# Nanobody variants against a Budviciaceae lipoprotein-related protein

The starting design is a nanobody (VHH) that sits across strands and loops of its target, a lipoprotein-related protein from Budviciaceae, using all three CDRs and some framework. All structures and binding outcomes here are computed rather than measured.

Target sequence: MHFLKVLSGAALAAALVGCSAADQAPTGPQVTGSVAYRERIALPKNANVTVTLADISRADAPARVLSSVTFPAKGKQVPFSFSLPYKPEQLVGAQTVSLFATISVDGKLLYTSTSVNEVLTNGSPAERNVLLERVQP

Starting design: ELQLVESGGGLVQAGGSLTVSCAASGRLFSRRHMGWSRQAPGKERELVAVINIIGTTSYADTVKGRFTISRDNAKNTLYLQMNSLKPEDTAMYYCAAADRGSSEIGYWGQGTQVTVSG

In silico complex, binder last:
């Protein structure tokens, strides 16, 4: 039995509590984080946030989408938290895996990530906050 | 450094179709947001279509449903397929690329003229 990562970050006193009876156990590994932008502009009510995990190892090929989630903003403001499941076998042969995120309204892209937000590969953690930039008119 | 060269413009009848292409030279084409803008005489430049690193697209309302942007990272080429062309689509069409890590357009091509008659 190998315990790693957050093995005891929250240990308080006395006993190591190995409680695995969480109400809602995760169904597999996940990439987590938040999506935000710096502009002080409220989102339209019908905005959607999309977060995508993609293998971008090959510069001469399309990015290989590993996982994606879309959720409505519903009048909320940045930051938006996300949890994105993935299958470890999808990482076989992947050299660079990155998060991308967008905010769109009616198919029109308002905000997008503009840089590589590496996760999972090359020692990168499974958590990253993604900063978006406004798409210029 | 990235250089962008458009091609495929020309004269086309209203209702017709045309594909314009943008050949990119330089590194990291696949890591950039790309787009097409157009400028008609006496008008401000208008963003027509964009495509991000993972293939997500967005269109101006004036072309939505008629134009399709795509990219081929193996050929370092951006495309704009234009269908159901109208005289008001007449413009110089420019390829644009964002700087890495920015939404700001850092590179423009010289443009290719599209003229829709009829």
């Amino acid at each position: 039995m190998h315990f790693l990562k957050v093995l005891s970050g929250a240990a308080l006193a006395a006993a190591l509590v190995g409680c695995s009876a969480a109400d809602q156990a995760p169904t597999g590994p996940q990439v987590t984080g938040s999506v935000a932008y710096r502009e002080r502009i409220a989102l339209p009510k019908n905005a959607n946030v999309t977060v995508t995990l993609a293998d971008i190892s090959r510069a001469d090929a399309p990015a290989r989408v590993l996982s994606s989630v879309t959720f409505p903003a519903k009048g909320k403001q940045v930051p938006f938290s996300f949890s994105l499941p993935y299958k470890p076998e999808q990482l076989v042969g992947a050299q660079t895996v990155s998060l991308f995120a967008t905010i769109s309204v009616d198919g029109k892209l308002l905000y997008t990530s503009t840089s590589v937000n590496e996760v999972l590969t090359n020692g990168s953690p499974a958590e990253r906050n993604v900063l978006l930039e406004r798409v210029q008119p | 450094e990235l250089q962008l060269v458009e091609s495929g413009g020309g004269l086309v009848q209203a209702g017709g179709s045309l594909t314009v292409s943008c050949a990119a030279s330089g590194r990291l084409f696949s890591r950039r947001h790309m787009g097409w803008s157009r400028q008609a005489p006496g008008k401000e430049r208008e963003l027509v279509a964009v495509i991000n690193i993972i293939g997500t697209t967005s269109y101006a309302d004036t072309v939505k449903g008629r134009f399709t942007i795509s990219r081929d990272n193996a050929k370092n080429t951006l495309y704009l397929q234009m269908n159901s062309l109208k005289p008001e689509d007449t413009a110089m069409y420019y390829c644009a690329a964002a700087d890495r890590g920015s939404s700001e357009i850092g590179y423009w091509g010289q443009g290719t003229q599209v003229t829709v008659s009829g």

Numbering is sequential along each chain and follows no antibody scheme. The binder's CDR2 lies against target F100 and L109, while CDR3 hydrogen-bonds to target T114, E133 and R134. CDR1 and framework residues meet the target's A59–A61 loop. Each design is made from, and compared with, the best one so far, called the template.

## CDR2 and the target's strands

S58Q replaces a CDR2 serine that rests against target L109 and hydrogen-bonds to its backbone. The predicted binding call is a large loss. The variant cannot be placed reliably on the target, so its contacts are unknown. Glutamine may be too long for a bond that serine makes at close range.

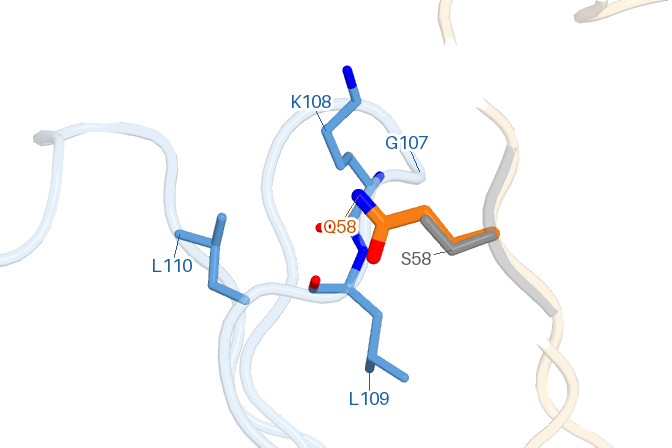
S58Q is overlaid on the template's pose near target G107, K108, L109 and L110, with the old side chain gray, the new one orange and target residues blue. These views use one predicted model apiece and draw its polar contacts as dashes; the text follows the consensus of the predictions, so the two can differ.

I53F changes a CDR2 isoleucine that lies against target F100. In simulations of the complex, this variant binds far less favorably than the template. No dependable binding geometry emerges. Both side chains are hydrophobic, so the likely problem is fitting a rigid ring into space suited to isoleucine.

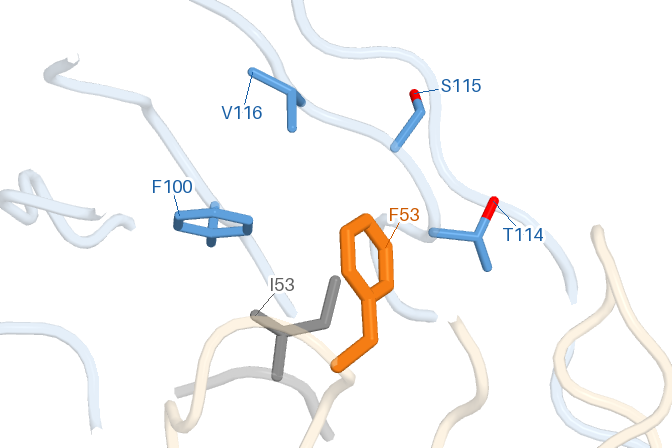
I53F is shown with target F100, T114, S115 and V116.

## CDR3 and CDR2 around target T114

G101R gives a side chain to the CDR3 glycine whose backbone hydrogen-bonds to target T114. The predicted consequence is that binding worsens greatly. The complex is too uncertain to assign contacts, but arginine plausibly prevents the two backbones from approaching closely.

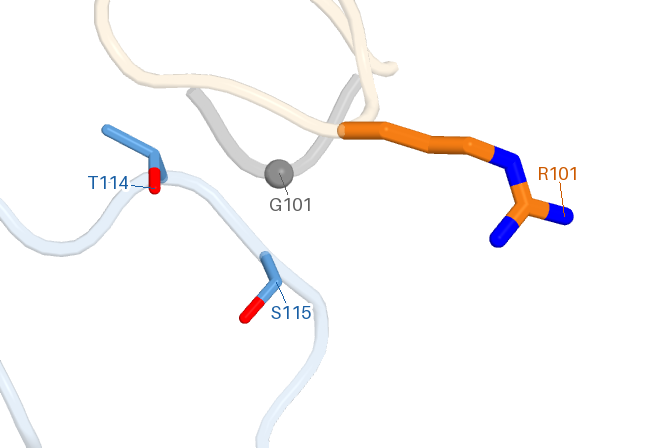
G101R is overlaid on the template's pose beside target T114 and S115.

S58P+S103I replaces two binder serines: S58, at target L109, and S103 in CDR3, which hydrogen-bonds to target E133 and the R134 backbone. Swapped into the template, the pair severely impairs modelled binding. The binder's placement becomes unreliable. Both hydroxyls are gone, and proline also removes a backbone NH, so either replacement could be responsible.

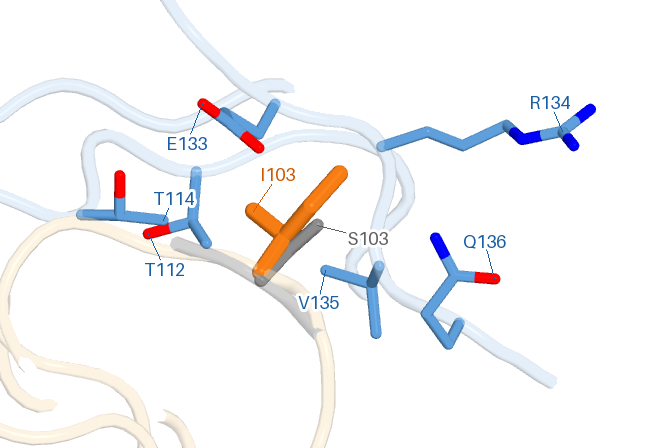
S103I is overlaid on the template's pose near target T114, E133, R134 and Q136.

N52H+R100S changes a CDR2 asparagine that grazes target T102 and T112, along with a CDR3 arginine that has no consistent partner. Carrying both, the binder is expected to attach much less firmly. No trustworthy arrangement results. Histidine may crowd the target's threonines, though its effect cannot be separated from that of R100S.

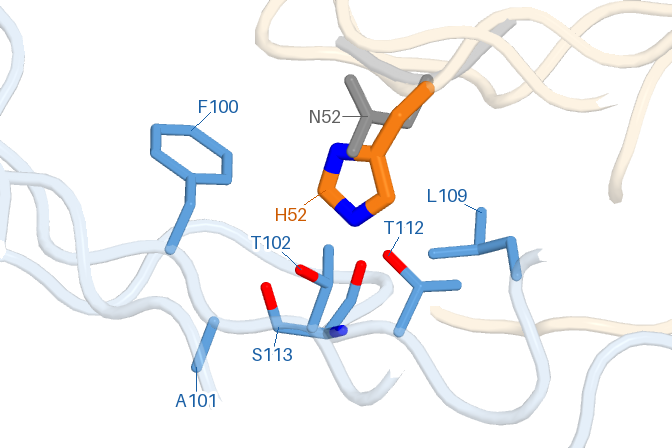
N52H is overlaid on the template's pose near target F100, T102, L109 and T112.

I54L+S58P alters two CDR2 residues: I54, nestled against target T52, A63 and F100, and S58, bonded to the target's L109 backbone. The computed call is a large loss of binding. The new contacts cannot be read with confidence. Both designs containing S58P fare badly, which casts suspicion on proline, but leucine's different branching may also matter.

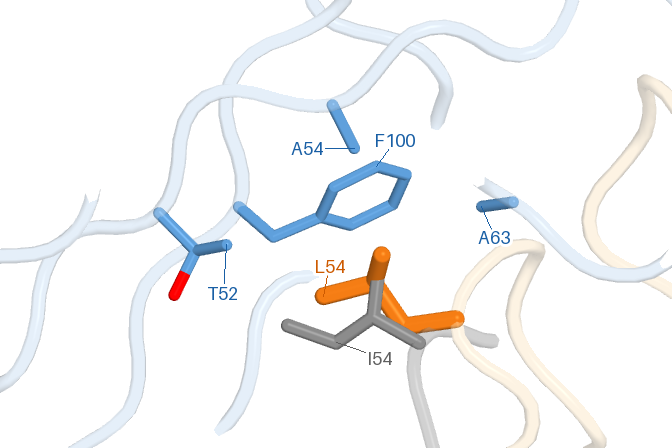
I54L is shown with target T52, A54, A63 and F100.

## CDR3 and the target's C-terminal stretch

I105W replaces a CDR3 isoleucine that makes no lasting contact with the target. In simulations, the variant binds far more favorably than the template. W105 hydrogen-bonds to the backbone of target Q136. Binder S103 also comes against Q136, while losing its backbone bond to target E133. The indole probably helps by offering both reach and an NH donor. This design becomes the template.

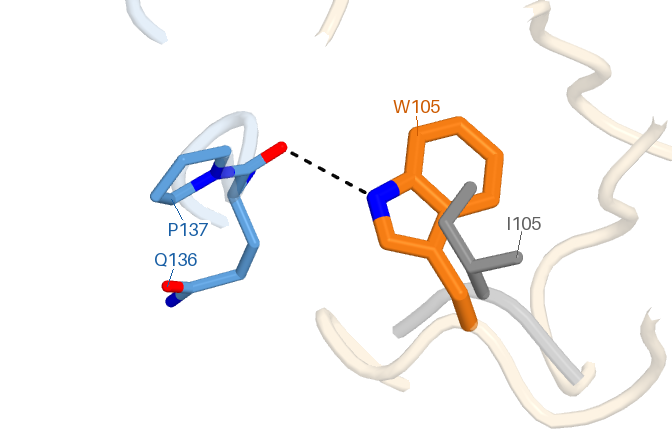
I105W is shown with target Q136 and P137.

S103E changes the CDR3 serine that now lies against target E133 and Q136. Binding is predicted to worsen sharply. The variant finds no convincing position on the target. A longer, negatively charged side chain beside target E133 could cause both crowding and repulsion.

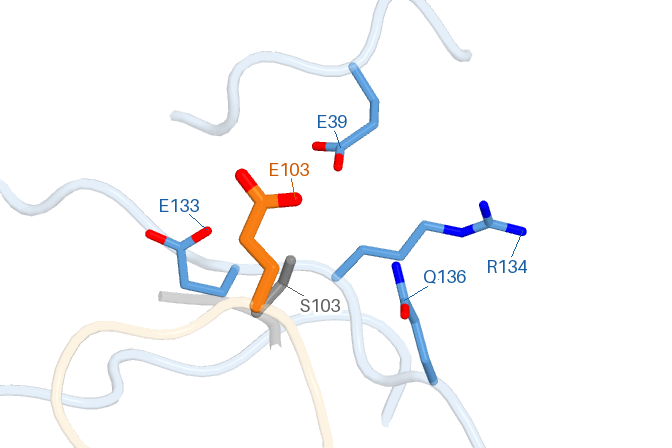
S103E is shown with target E39, E133, R134 and Q136.

G101R is now tried with W105 present, again replacing the glycine bonded through its backbone to target T114. Swapped into this template, it greatly impairs predicted binding. The geometry is again unresolved, suggesting that the tryptophan cannot compensate for bulk at this close approach.

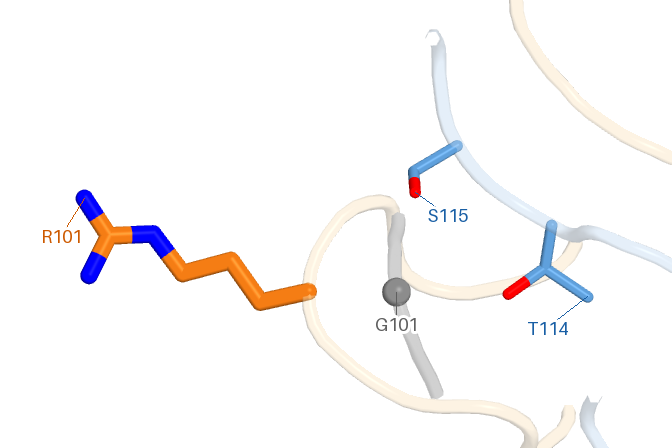
G101R is overlaid on the template's pose next to target T114 and S115.

D99R reverses the charge of a CDR3 residue that only brushes target T114. Carrying it, the binder is expected to attach more firmly. Arginine touches T114 just as lightly, so the contacts do not explain the gain. Longer-range electrostatics or a change in loop shape may contribute. D99R joins I105W in the template.

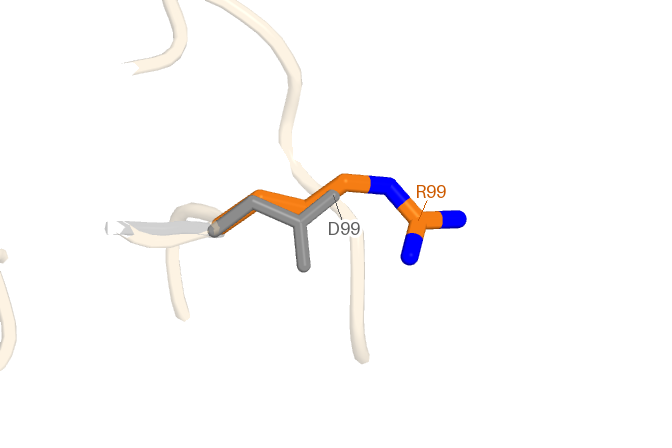
D99R is shown with no target residue close enough to be drawn.

G101A adds a methyl group to the CDR3 glycine at target T114. The modelled binding call is a loss. A101 keeps one hydrogen bond to T114 but loses the one joining the two backbones. Together with the larger losses for arginine, this suggests that the site needs glycine's small size or its backbone freedom.

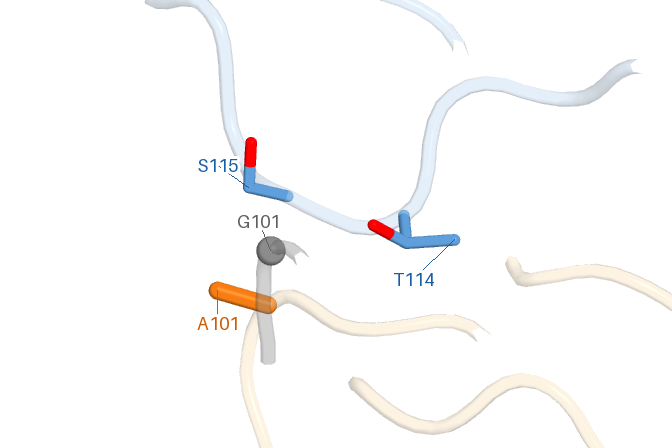
G101A is shown with target T114 and S115.

## CDR1 and CDR3

L28T replaces a CDR1 leucine with no regular target partner. In simulations, the variant binds about as favorably as the template. T28 likewise stays off the target, which probably explains the tolerance. Hydrogen bonds appear elsewhere without a clear benefit, linking binder K64 to the target's D106 backbone, binder S103 to target E133, and binder W105 to the target's P137 backbone. The template keeps L28.

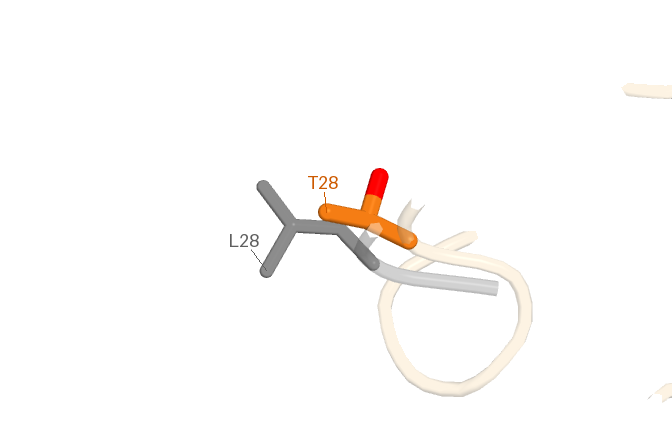
L28T is shown with no target residue near enough to appear.

S102R+S103G changes neighboring CDR3 serines. S102 bonds through its backbone to target T114, while S103 bonds through its backbone to target E133 and lies against E133 and Q136. The computed consequence is much weaker binding. R102 retains the T114 bond, but G103 only skims target E133, R134 and Q136. This points toward S103G as the cause, although the pair does not isolate it.

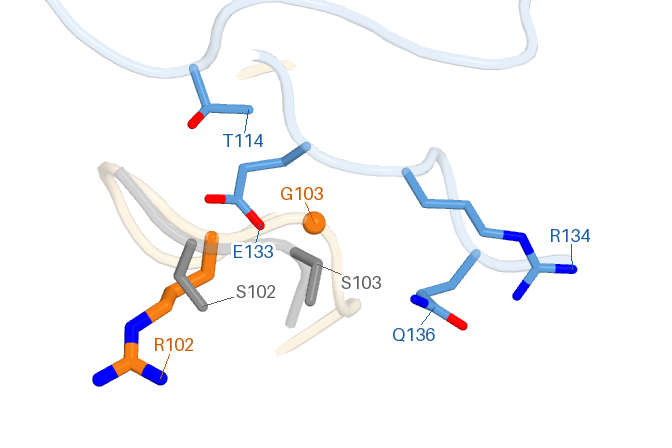
S102R+S103G is shown with target T114, E133, R134 and Q136.

W105F replaces the CDR3 tryptophan that rests on target Q136 and hydrogen-bonds to its backbone. Swapped into the template, it impairs predicted binding. F105 makes only glancing contact with Q136. Like the original isoleucine, it is smaller than tryptophan and has no side-chain donor, so an aromatic ring alone seems insufficient.

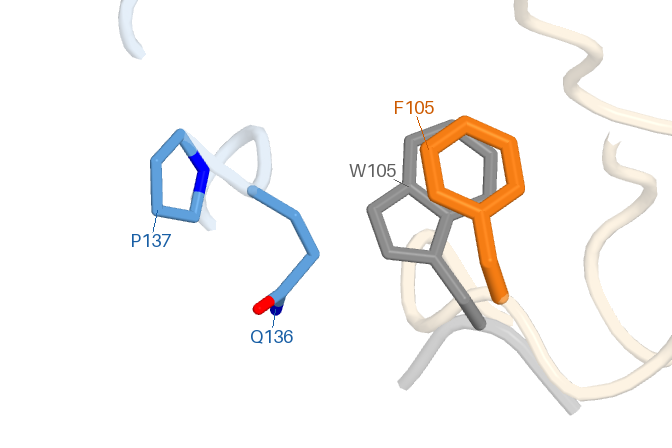
W105F is shown with target Q136 and P137.

H33L+R100L changes a CDR1 histidine lying against target T112 and T114, and a CDR3 arginine now in faint contact with T114. Carrying both leucines, the binder is predicted to attach more firmly. L33 keeps the T112 contact, while L100 has no persistent partner. Binder K64 gains a hydrogen bond to the target's D106 backbone, and binder S103 gains one to target E133, though both bonds also appear with the neutral L28T. Leucine may suit the methyl group of target T112, or removing a charge beside binder R99 may settle the loop. Neither replacement can be credited alone, and both enter the template.

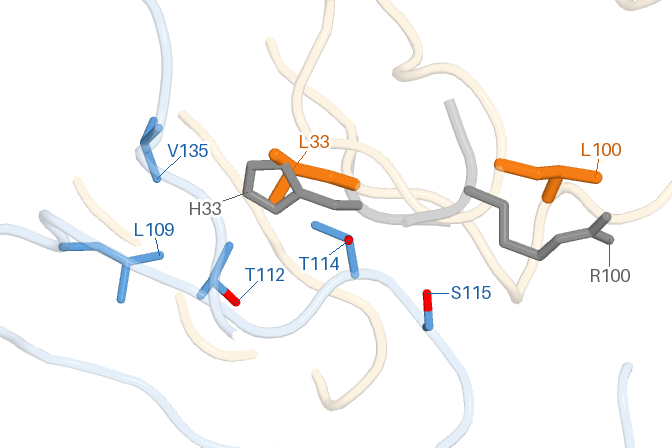
H33L+R100L is shown with target L109, T112, T114, S115 and V135.

## The whole interface

The best design of the series carries H33L+D99R+R100L+I105W. It is predicted to bind far better than the starting design, and its interface is modelled with confidence.

Final design: ELQLVESGGGLVQAGGSLTVSCAASGRLFSRRLMGWSRQAPGKERELVAVINIIGTTSYADTVKGRFTISRDNAKNTLYLQMNSLKPEDTAMYYCAAARLGSSEWGYWGQGTQVTVSG

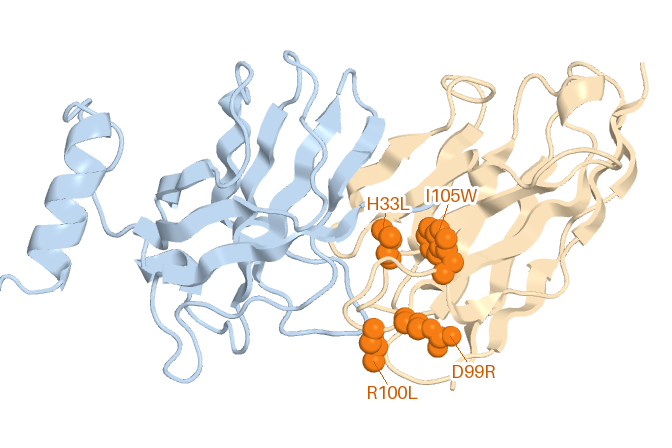
The final complex is shown with the target pale blue, the binder pale orange and side chains that differ from the start as orange spheres.

The predictions favor a binder that hydrogen-bonds to this target's exposed backbone. In CDR3, that means glycine at 101 against target T114, a small polar serine at 103 beside target E133 and R134, and tryptophan at 105 reaching target Q136. In CDR2, they favor serine at 58 for target L109 and isoleucines at 53 and 54 around target F100, with N52 bonding to target T112. Arginine at binder position 99 and the leucine pair at 33 and 100 are also preferred, for less certain reasons. Binder S30, N73 and A74 hold the target's A59–A61 loop, and binder L47 meets target P137, but no alternatives are tested there.

The predictions argue against adding a side chain at binder position 101, or using phenylalanine at 53 or 105, glutamine at 58 or glutamate at 103. Proline at 58, histidine at 52, and isoleucine or glycine at 103 are also suspect, though they appear only in pairs. Overall, they favor compact residues where the chains already meet closely, and a large hydrogen-bond donor where CDR3 must reach the target's C-terminal end.